# Antibody Fv design against a PTS EIIB type-3 domain

The target is a PTS EIIB type-3 domain-containing protein from Erysipelotrichales, and the sequence may represent one domain of it. The site comprises a glycine-rich loop, the helix that follows it, a neighbouring strand with acidic residues nearby, and a helical patch later in the chain.

Target sequence: MKILLVCAGGLSSSIVMKKVRKYGEEIGEDIVIEAVGVADCEEEAQKGYDCVLTAPQVRNRFKELQKMVSIPIEAMAPQDYAIGNAKNIVALAKKISAGKA

Starting Fv: VH: DVQLQESGPSLVKPSQTLSLTCSVTGDSISSYAWSWIRKFPGNRLEYMGYVDGGDETYYNPSLKSRISITRDTSKNQYYLDLNSVTTEDTATYYCANEDDGYWGQGTLVTVSA VL: DIVLTQSPATLSVTPGNSVSLSCRASQSVRKHLHWYQQKSHESPRLLIKYASELNSGIPSRFSGSGSGTDFTLSINSVETEDFGMYFCQQSYGDPNTFGGGTKLEIK

This is the structural model for those sequences.
């Protein structure tokens, strides 16, 4: 599972990435996660990601981002992003990636 | 608009605990991460740690045995405790929400006998 | 720790001219590099996030570029209010780290 986060804040994105990586280790899954800002989303999304997840802070740009990428994309719930709820974040990633398959 | 304000003593004796409060207005500290950062004489910045929206903490390994960051969501405040201070802990201490670029004004704490 | 090296330490410029400030990381931070301005007796002000994204309310004369290890903050047509300290910060590796700063001063 390879997840691309699109974020507005560097600290929150680093926290989410750490918690998701730790969760992947706990459940025995190889989860790769990276974060970029809005400006780099289109280019980065072409690098073999399974899905894009967007932070609540960029929700006013969601439709723009949706037009830019050809892989599954969805917004994270505000509370999941705020606390770094890795279980819910990974479940969302799996849900939208499975719809692709 | 979000505002952060540091408060606490400006002078602490060596071996004591440095305790600071960050008061936040304009947003709830229940969400996101809230940081402590300090600036030494000579303009060197050091990231001390954070408390996040899940009440989990991160501490810089250089401070891990001495640092504690806690919060009180009913007061919309979060706190820094730094134990066993030395003169090398003399710095300006900032509280911050880095994602949105909101920093407190900073408070100078001098550690001196 | 990921070391951020800023150069030059001091940069003197006449208002109206353009400048570039360098930040180099000891290892790749990808795009997780942010720029701050700090004037005397003020708190740090976030200018650029994710290497190139202008923060809300920041004048368009500021811009950022780079990825990986080499980053640049550019100020087009420096104004008198731009003088002060500039710091880069990385948020890719733990602990987050800051550069040593560049002082921008009037020539």
């Amino acid at each position: 599972m390879k997840i691309l986060l699109v974020c507005a804040g560097g600290l929150s994105s680093s926290i989410v990435m750490k918690k998701v990586r730790k969760y992947g280790e706990e459940i025995g899954e190889d989860i790769v996660i990276e974060a970029v800002g809005v400006a780099d989303c289109e280019e980065e999304a072409q690098k073999g990601y399974d899905c894009v997840l967007t932070a609540p802070q960029v929700r006013n740009r969601f439709k723009e981002l949706q037009k830019m990428v050809s892989i599954p994309i969805e917004a994270m719930a505000p509370q999941d992003y705020a606390i770094g709820n890795a279980k819910n974040i990974v479940a969302l990633a799996k849900k939208i990636s499975a719809g692709k398959a | 608009d979000v505002q952060l304000q540091e408060s606490g003593p400006s002078l602490v004796k060596p071996s004591q605990t440095l305790s600071l409060t960050c008061s936040v207005t304009g947003d709830s500290i229940s969400s996101y991460a809230w940081s402590w950062i300090r600036k030494f004489p000579g303009n060197r910045l050091e990231y001390m740690g954070y408390v996040d929206g899940g009440d989990e903490t991160y501490y810089n390994p250089s401070l891990k045995s001495r640092i504690s960051i806690t919060r009180d969501t009913s007061k919309n405040q979060y706190y820094l405790d730094l134990n066993s201070v030395t003169t090398e802990d003399t710095a300006t201490y900032y509280c911050a929400n880095e994602d949105d670029g909101y920093w407190g004004q900073g408070t100078l704490v001098t550690v001196s006998a | 720790d990921i070391v951020l090296t800023q150069s030059p330490a001091t940069l003197s410029v006449t208002p109206g001219n353009s400048v570039s400030l360098s930040c180099r990381a000891s290892q790749s931070v990808r795009k997780h590099l942010h720029w701050y301005q700090q004037k005397s007796h003020e708190s740090p002000r976030l200018l650029i996030k994710y290497a190139s994204e202008l923060n809300s309310g920041i004048p368009s004369r500021f811009s950022g570029s780079g990825s990986g290890t080499d980053f640049t903050l550019s100020i087009n047509s420096v104004e008198t209010e731009d003088f002060g300290m500039y710091f880069c910060q990385q948020s890719y590796g733990d602990p987050n780290t800051f550069g040593g700063g560049t002082k921008l001063e009037i020539k």

Every structure and outcome here is computed, and none rests on a binding measurement. Binder residues carry H: or L: for the heavy or light chain, target residues have no prefix, and numbering is sequential along each chain. Each mutant is made from and compared with the template, the best design so far.

## 1. H:Tyr32Asp and H:Asp99Ser

H:Tyr32Asp with H:Asp99Ser is predicted to be severely damaging. In CDR-H3, H:Asp99 hydrogen-bonds to the backbone of Gly10, Leu11 and Ser12, where the loop enters the helix, and to the Ser12 side chain. Serine keeps only the side-chain bond. Exposed backbone amides at a helix start generally suit a carboxylate, which may explain the cost, though H:Asp32 also gives up the ring's packing against Ala82.

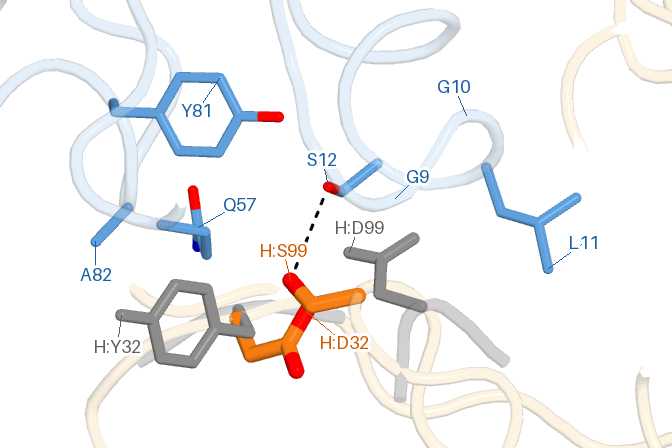
H:Asp99Ser and H:Tyr32Asp near Gly10, Leu11, Ser12 and Ala82, with old side chains gray, new ones orange and target residues blue. Here and below, any dashes link polar atoms that lie close in one sampled model; the description keeps to bonds found in a majority of the models.

## 2. H:Asp52Glu, H:Gly54Val and L:Arg30Lys

Combining H:Asp52Glu, H:Gly54Val and L:Arg30Lys gives a large predicted loss. In CDR-H2, H:Glu52 retains the Lys19 salt bridge and reaches Ile15, while H:Val54 finds no lasting partner. In CDR-L1, lysine still rests against Glu34 but lacks arginine's salt bridges to Glu34 and Glu44. The broad guanidinium group may span these acids better than an amine can.

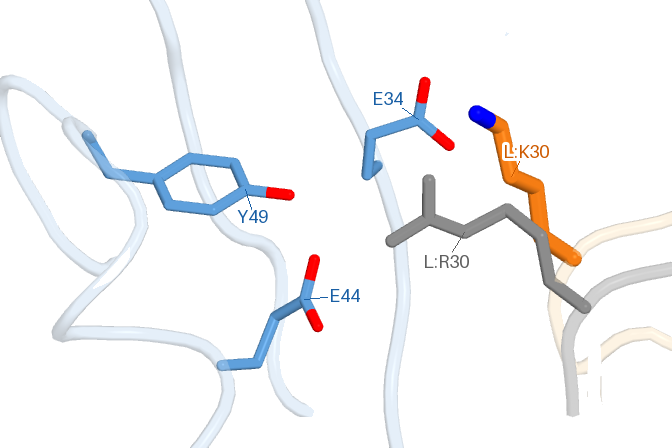
L:Arg30Lys beside target residues Glu34, Glu44 and Tyr49.

## 3. H:Tyr32Trp, L:Ser91Tyr and L:Tyr92Asp

The mutant carrying H:Tyr32Trp, L:Ser91Tyr and L:Tyr92Asp is predicted to bind worse. H:Trp32 extends from Ala82 to Gln57 and Tyr81, and L:Tyr91 in CDR-L3 covers Gly9 and Gly10. L:Tyr91 also bonds to the Gly10 backbone as H:Asp99 lets go of it. L:Asp92 makes no stable contact and may be unwelcome near Glu34, which the tyrosine only grazes.

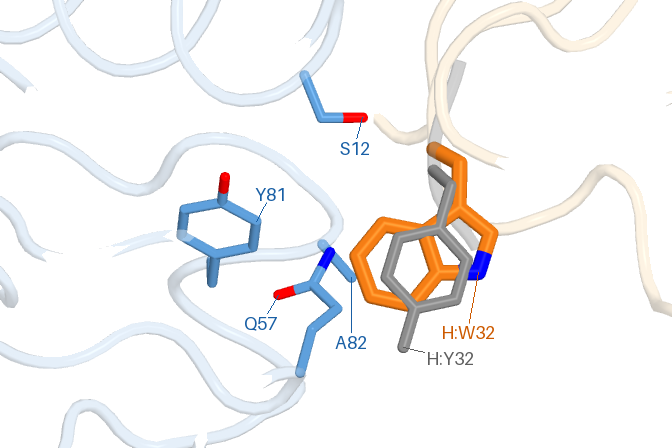
H:Tyr32Trp among target residues Ser12, Gln57, Tyr81 and Ala82.

## 4. H:Ser31Leu and H:Asp99Thr

H:Ser31Leu with H:Asp99Thr is disfavored by the calculation. H:Leu31 in CDR-H1 stays at the fringe near Ala82, much like serine. H:Thr99 merely brushes Gly9 and makes none of aspartate's hydrogen bonds from Gly10 to Ser12, so it is the likelier cause.

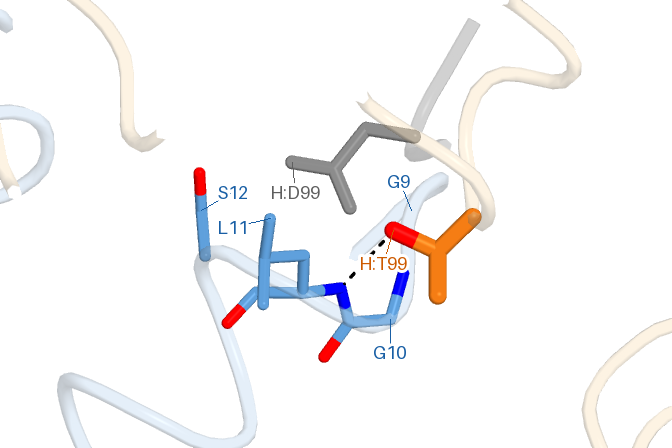
H:Asp99Thr at the target segment from Gly9 to Ser12.

## 5. L:Lys49Phe and L:Glu53Leu

With L:Lys49Phe and L:Glu53Leu, the Fv is less likely to bind, by the model. Framework residue L:Lys49 trades its bond to the Ala8 backbone for ring packing on Gly9 and Gly10. In CDR-L2, L:Leu53 leans on Val36, replacing glutamate's bonds to the Val38 and Ala39 backbone. The pose shifts and H:Ala33 and H:Tyr50 leave Leu11, so the new nonpolar contacts seem to come at the expense of existing ones.

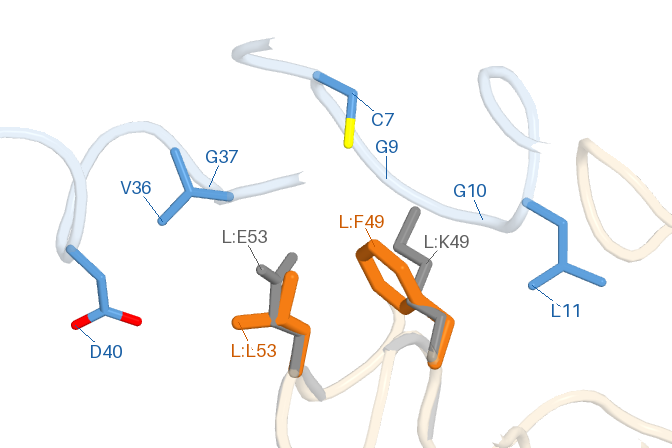
L:Glu53Leu and L:Lys49Phe near Gly9, Gly10 and Val36, with the old binder laid onto the new pose.

## 6. H:Asp52Phe and L:Asp94Asn

H:Asp52Phe plus L:Asp94Asn is predicted to be damaging. Phenylalanine spreads over Ser12, Ile15, Ala82, Ile83 and Gly84 but forfeits the Lys19 salt bridge. In CDR-L3, asparagine reduces the Lys18 salt bridge to a hydrogen bond. Charge pairing with these helix lysines appears more valuable than the added packing.

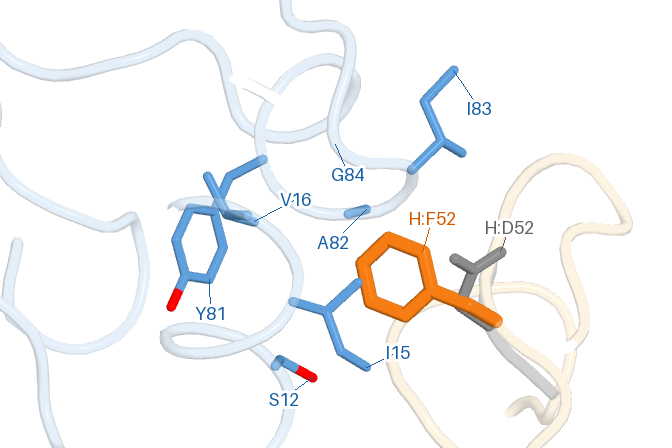
H:Asp52Phe facing target residues Ser12, Ile15, Ala82 and Ile83.

## 7. H:Ser31Lys and L:Tyr50Met

H:Ser31Lys with L:Tyr50Met is predicted to be advantageous, and this mutant becomes the template. H:Lys31 only skims Ala82, as serine does. In CDR-L2, L:Met50 settles against Cys7, Ala35 and Val36, giving up tyrosine's hydrogen bonds to Ser13 and the Gly9 backbone. Nearby, L:His32 moves from Ala35 to Met17, L:Lys49 packs against Ala8, and the L:Ser91 backbone bonds to Ser14. A flexible nonpolar side chain may seat the light chain better, although neither substitution is tested alone.

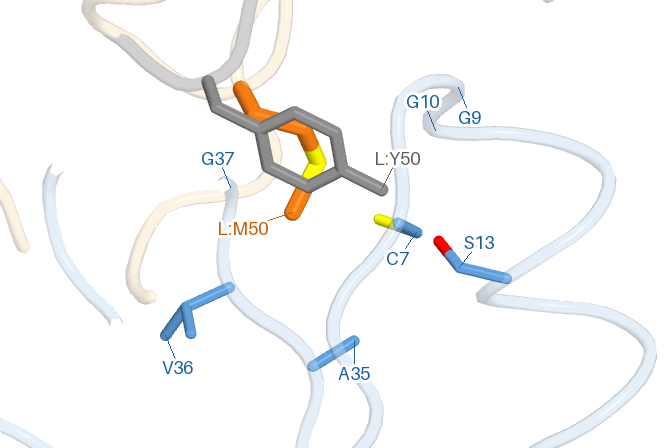
L:Tyr50Met with target residues Cys7, Gly9, Ser13, Ala35 and Val36.

## 8. H:Ala33Thr, H:Glu56Thr and L:Arg30Ala

H:Ala33Thr, H:Glu56Thr and L:Arg30Ala together produce a predicted loss. H:Thr33 keeps Leu11 and adds Ile15. However, H:Thr56 in CDR-H2 cannot form the Lys19 salt bridge, and L:Ala30 abandons Glu34 and Glu44. The missing charge pairs probably outweigh the extra helix contact.

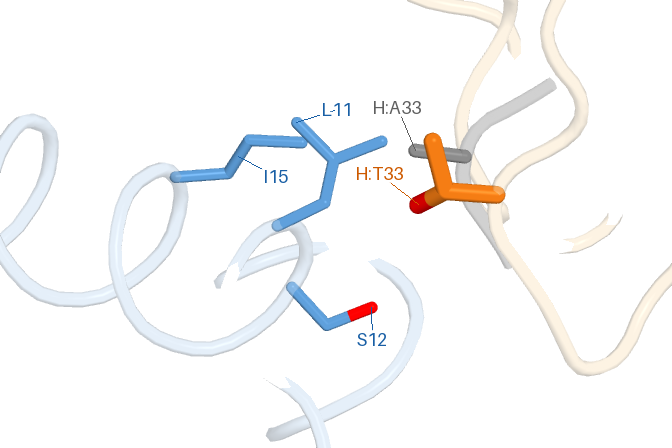
H:Ala33Thr next to target residues Leu11, Ser12 and Ile15.

## 9. H:Ala33Ile, H:Glu98Ile and H:Asp99Ala

The set H:Ala33Ile, H:Glu98Ile and H:Asp99Ala is strongly disfavored by the calculation. H:Ile33 contacts Ser12 and Ile15 instead of Leu11, while H:Ile98 lies against Leu11 as glutamate does. H:Ala99 remains near the loop but has no polar group for bonding to Leu11 and Ser12. Hydrophobic bulk nearby does not appear to replace those bonds.

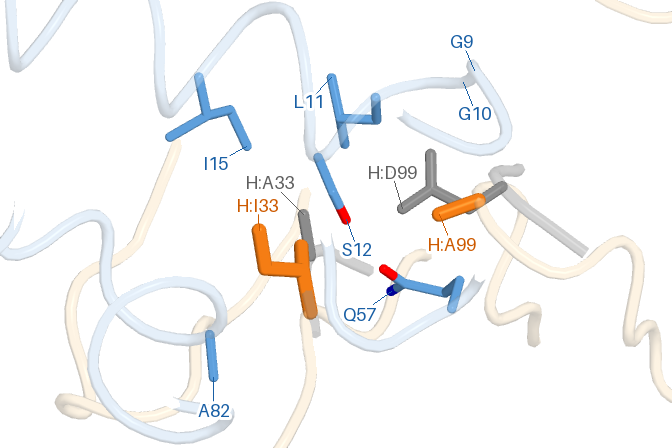
H:Asp99Ala and H:Ala33Ile around target residues Gly9, Leu11, Ser12 and Ile15.

## 10. H:Gly54His, L:Met50Tyr and L:Glu53Gln

With H:Gly54His, L:Met50Tyr and L:Glu53Gln, the mutant is predicted to bind much worse. H:His54 gains packing against Ile83, but the pose shifts. The restored L:Tyr50 sits on Gly9 and Met17, away from methionine's patch at Cys7, Ala35 and Val36, and L:Gln53 loses the bonds to the Val38 and Ala39 backbone. A displaced CDR-L2 is a plausible cause, though the reversion cannot be singled out.

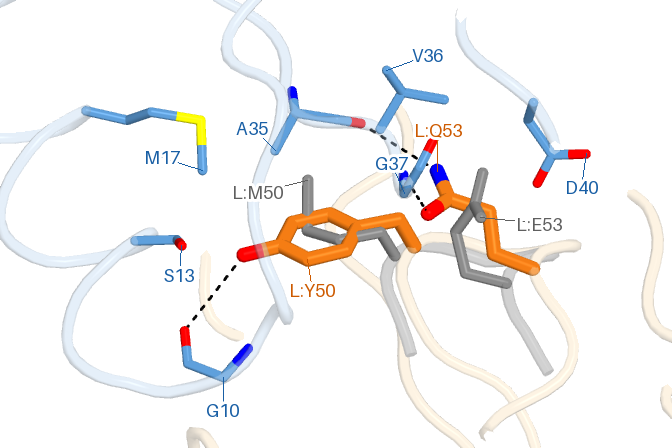
L:Met50Tyr and L:Glu53Gln near Gly10, Met17, Val36 and Asp40, with the old binder superposed on the new pose.

## 11. H:Tyr50Ser and H:Gly53Glu

H:Tyr50Ser with H:Gly53Glu is predicted to be highly damaging. The H:Tyr50 ring in CDR-H2 covers Leu11 and Ile15, whereas serine hardly reaches Leu11, and H:Ala33 loses that residue too. H:Glu53 packs against Ala82 in place of glycine's backbone hydrogen bond. Uncovering the helix's nonpolar face probably matters, even though H:Tyr58 picks up Ile15.

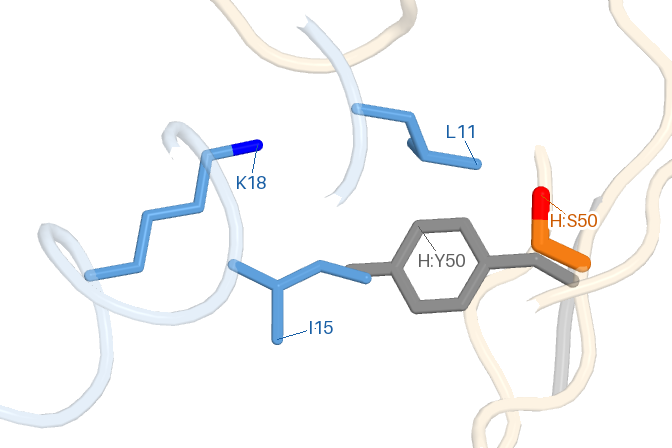
H:Tyr50Ser opposite target residues Leu11, Ile15 and Lys18.

## 12. H:Glu56Tyr and L:Arg30Val

H:Glu56Tyr and L:Arg30Val leave the Fv far less likely to bind, by the model. Tyrosine lies along Lys19 without pairing its charge, and valine is scarcely in touch with Glu34, where arginine bridges to Glu34 and Glu44. As in mutant 8, these positions lose their charges together, so their separate shares are unknown.

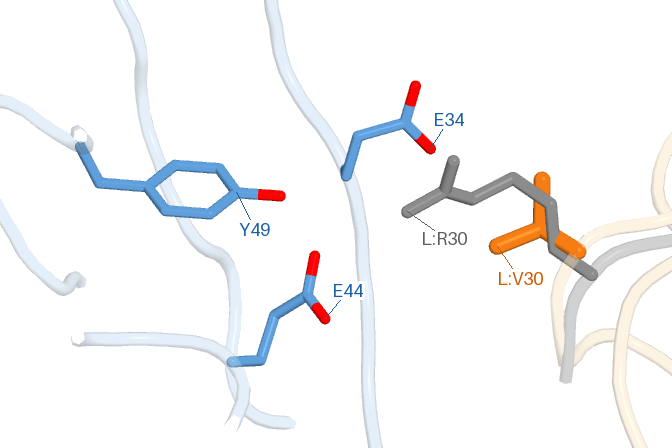
L:Arg30Val near target residues Glu34, Glu44 and Tyr49.

## 13. H:Lys31Arg, H:Asp99Leu and L:Glu53Tyr

Introducing H:Lys31Arg, H:Asp99Leu and L:Glu53Tyr brings a predicted loss. H:Arg31 remains marginal at Ala82. H:Leu99 replaces aspartate's hydrogen bonds with packing against Gly10 and Leu11, and L:Tyr53 bonds to Gly37 and Asp40 instead of Val38 and Ala39. The pose shifts, taking H:Tyr50 and H:Glu98 off Leu11 and parting L:Arg30 from Glu44, which the new contacts apparently do not offset.

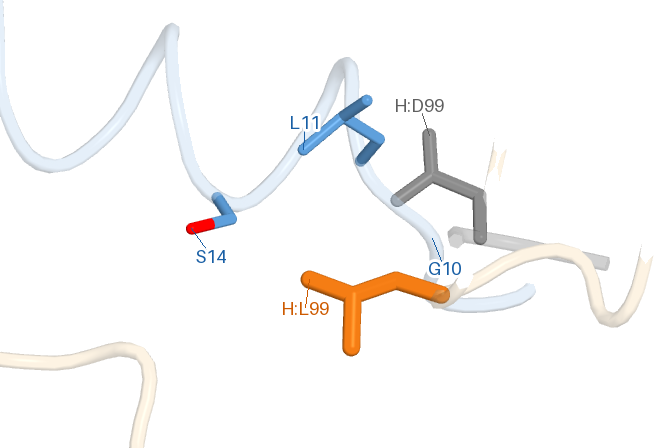
H:Asp99Leu by Gly10, Leu11 and Ser14, with the old binder overlaid on the new pose.

## 14. H:Lys31Arg and H:Asp99Glu

The H:Lys31Arg and H:Asp99Glu mutant is predicted to bind worse. Arginine now rests on Ala82. Glutamate keeps the Ser12 backbone bond and reaches Gln57, but loses the bonds to the Leu11 backbone and Ser12 side chain. Since charge is conserved, aspartate's shorter reach seems to matter here.

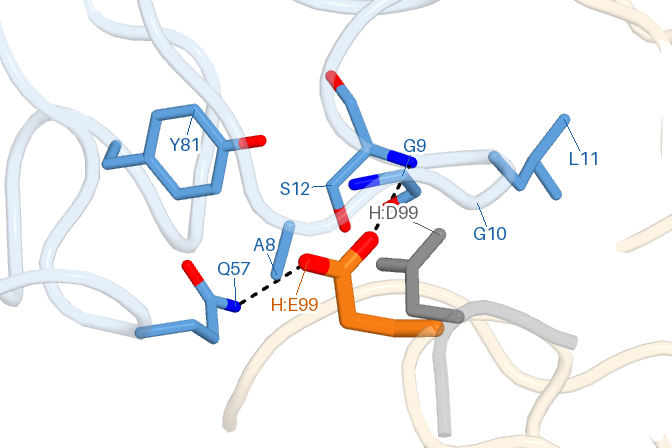
H:Asp99Glu with target residues Gly9, Leu11, Ser12 and Gln57.

## 15. L:Glu53Met, L:Ser91Arg and L:Tyr92Arg

The combination of L:Glu53Met, L:Ser91Arg and L:Tyr92Arg is favored by the calculation and becomes the template. L:Met53 packs against Ala8, surrendering the Val38 and Ala39 backbone bonds but removing a negative charge close to Asp40. L:Arg91 bonds to the Gly9 backbone and lies against Leu11, replacing the bond from serine's backbone to Ser14. L:Arg92 turns a glancing contact into a salt bridge with Glu34, despite the nearby positive Arg21. Better charge matching and a closer hold on the loop may both contribute, but no substitution is isolated.

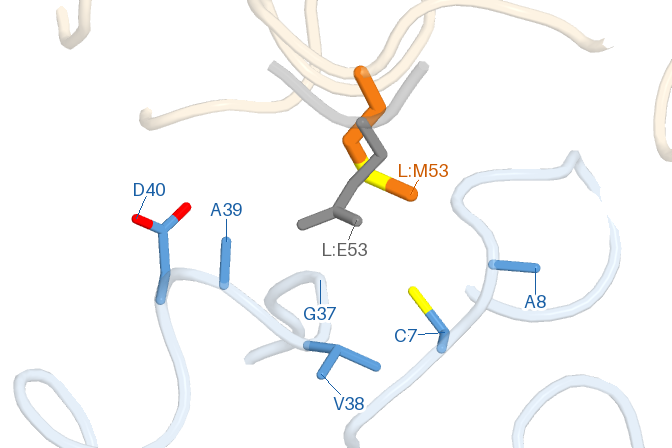
L:Glu53Met among target residues Ala8, Gly37, Val38, Ala39 and Asp40.

## 16. H:Gly53Asn and L:Arg91Pro

H:Gly53Asn with L:Arg91Pro gives a large predicted loss. Proline bonds to Ser14 through its backbone but lacks arginine's contacts with Gly9 and Leu11. H:Asn53 gains a bond to the Ala82 backbone, while H:Tyr32 loses its own bond there and its packing against Tyr81. Either disturbance could account for the result.

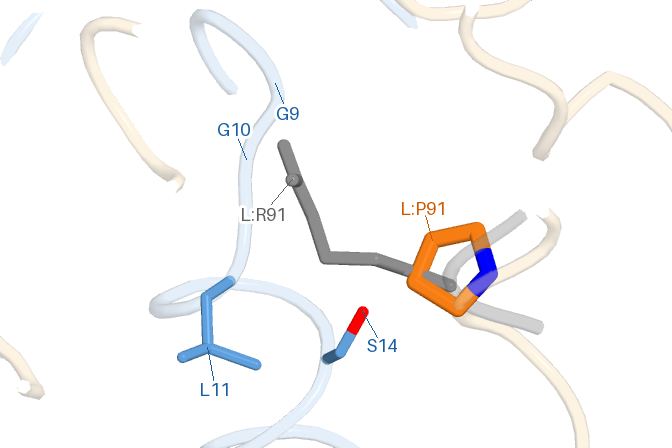
L:Arg91Pro alongside target residues Gly9, Gly10, Leu11 and Ser14.

## 17. H:Tyr32Phe and H:Ser35Arg

H:Tyr32Phe plus H:Ser35Arg is predicted to be severely damaging. Phenylalanine preserves tyrosine's contacts with Tyr81 and Ala82. Also in CDR-H1, H:Arg35 presses on Leu11, which serine only approaches, while L:Arg91 loses Leu11 and H:Asp99 stops packing against Ser12. Crowding is possible, but the contacts do not clearly explain so large an effect.

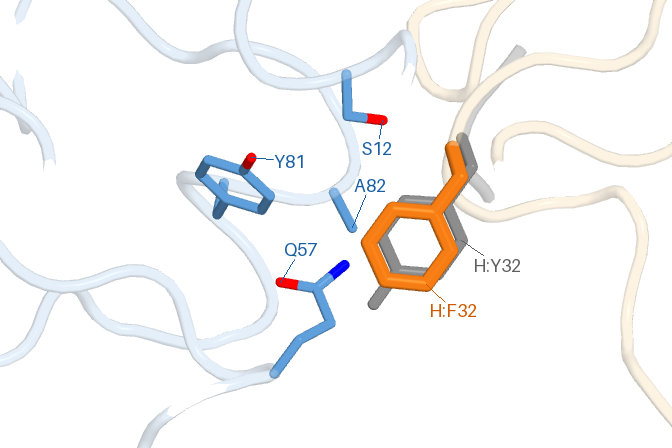
H:Tyr32Phe facing target residues Gln57, Tyr81 and Ala82.

## 18. H:Tyr32Gly, H:Asp99Ser and L:Arg91Ser

Together, H:Tyr32Gly, H:Asp99Ser and L:Arg91Ser are strongly disfavored by the calculation. H:Gly32 keeps the backbone bond to Ala82 but loses the packing against Tyr81 and Ala82. H:Ser99 holds only the Ser12 side chain, and L:Ser91 returns to Ser14, releasing Gly9 and Leu11. The shorter side chains probably loosen several parts of the interface at once.

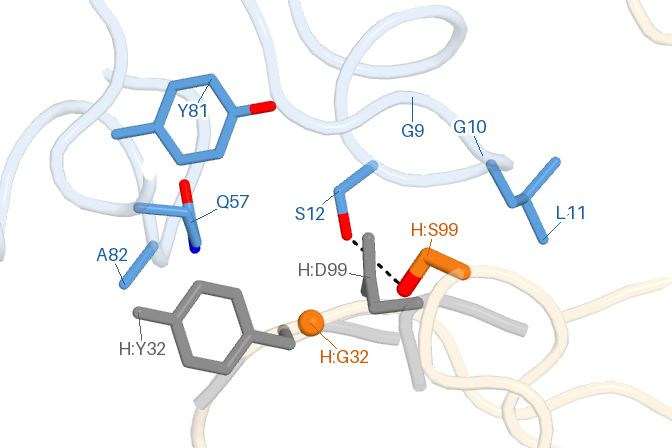
H:Asp99Ser and H:Tyr32Gly near target residues Gly10, Ser12, Tyr81 and Ala82.

## The resulting design and what the target wants

Mutant 15 is the best design overall and is predicted to bind better than the start, with a confidently modelled interface. It carries H:Ser31Lys, L:Tyr50Met, L:Glu53Met, L:Ser91Arg and L:Tyr92Arg.

Final Fv: VH: DVQLQESGPSLVKPSQTLSLTCSVTGDSISKYAWSWIRKFPGNRLEYMGYVDGGDETYYNPSLKSRISITRDTSKNQYYLDLNSVTTEDTATYYCANEDDGYWGQGTLVTVSA VL: DIVLTQSPATLSVTPGNSVSLSCRASQSVRKHLHWYQQKSHESPRLLIKMASMLNSGIPSRFSGSGSGTDFTLSINSVETEDFGMYFCQQRRGDPNTFGGGTKLEIK

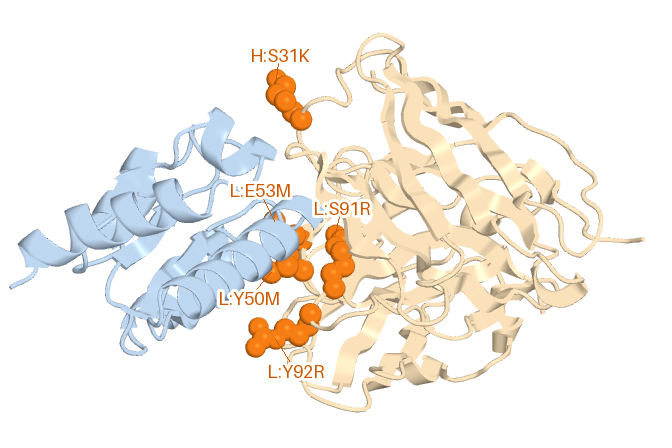
The whole final complex, with the target pale blue, the binder pale orange and side chains that differ from the start as orange spheres.

Every mutant combines substitutions, so preferences at single positions are inferences. At the centre, from Gly9 to Ser12, the predictions favor a short carboxylate at H:Asp99 and a long hydrogen-bond donor at L:Arg91. Around these they favor aromatic cover, with H:Tyr50 on Leu11 and Ile15 and H:Tyr32 on Tyr81 and Ala82. Flexible nonpolar side chains appear to suit the loop and strand, with L:Met50 at Gly9 and Val36 and L:Met53 at Ala8.

At the edges, the predictions favor complementary charge. H:Asp52 and H:Glu56 meet Lys19, and L:Asp94 meets Lys18. On the acidic side, L:Arg30 pairs with Glu34 and Glu44, L:Arg92 with Glu34, and the unvaried L:Lys31 with Asp40.

The calculation disfavors mutants that replace H:Asp99 or L:Arg30, even with the same charge, as well as those that shrink H:Tyr50 or L:Arg91 or trade salt bridges for packing. Enlarging H:Ala33, H:Ser35, H:Gly53 or H:Gly54 appears only in predicted losses, as does any shift of pose. The favored designs refine the light-chain contacts while keeping the heavy chain's hold on Leu11 and Ser12.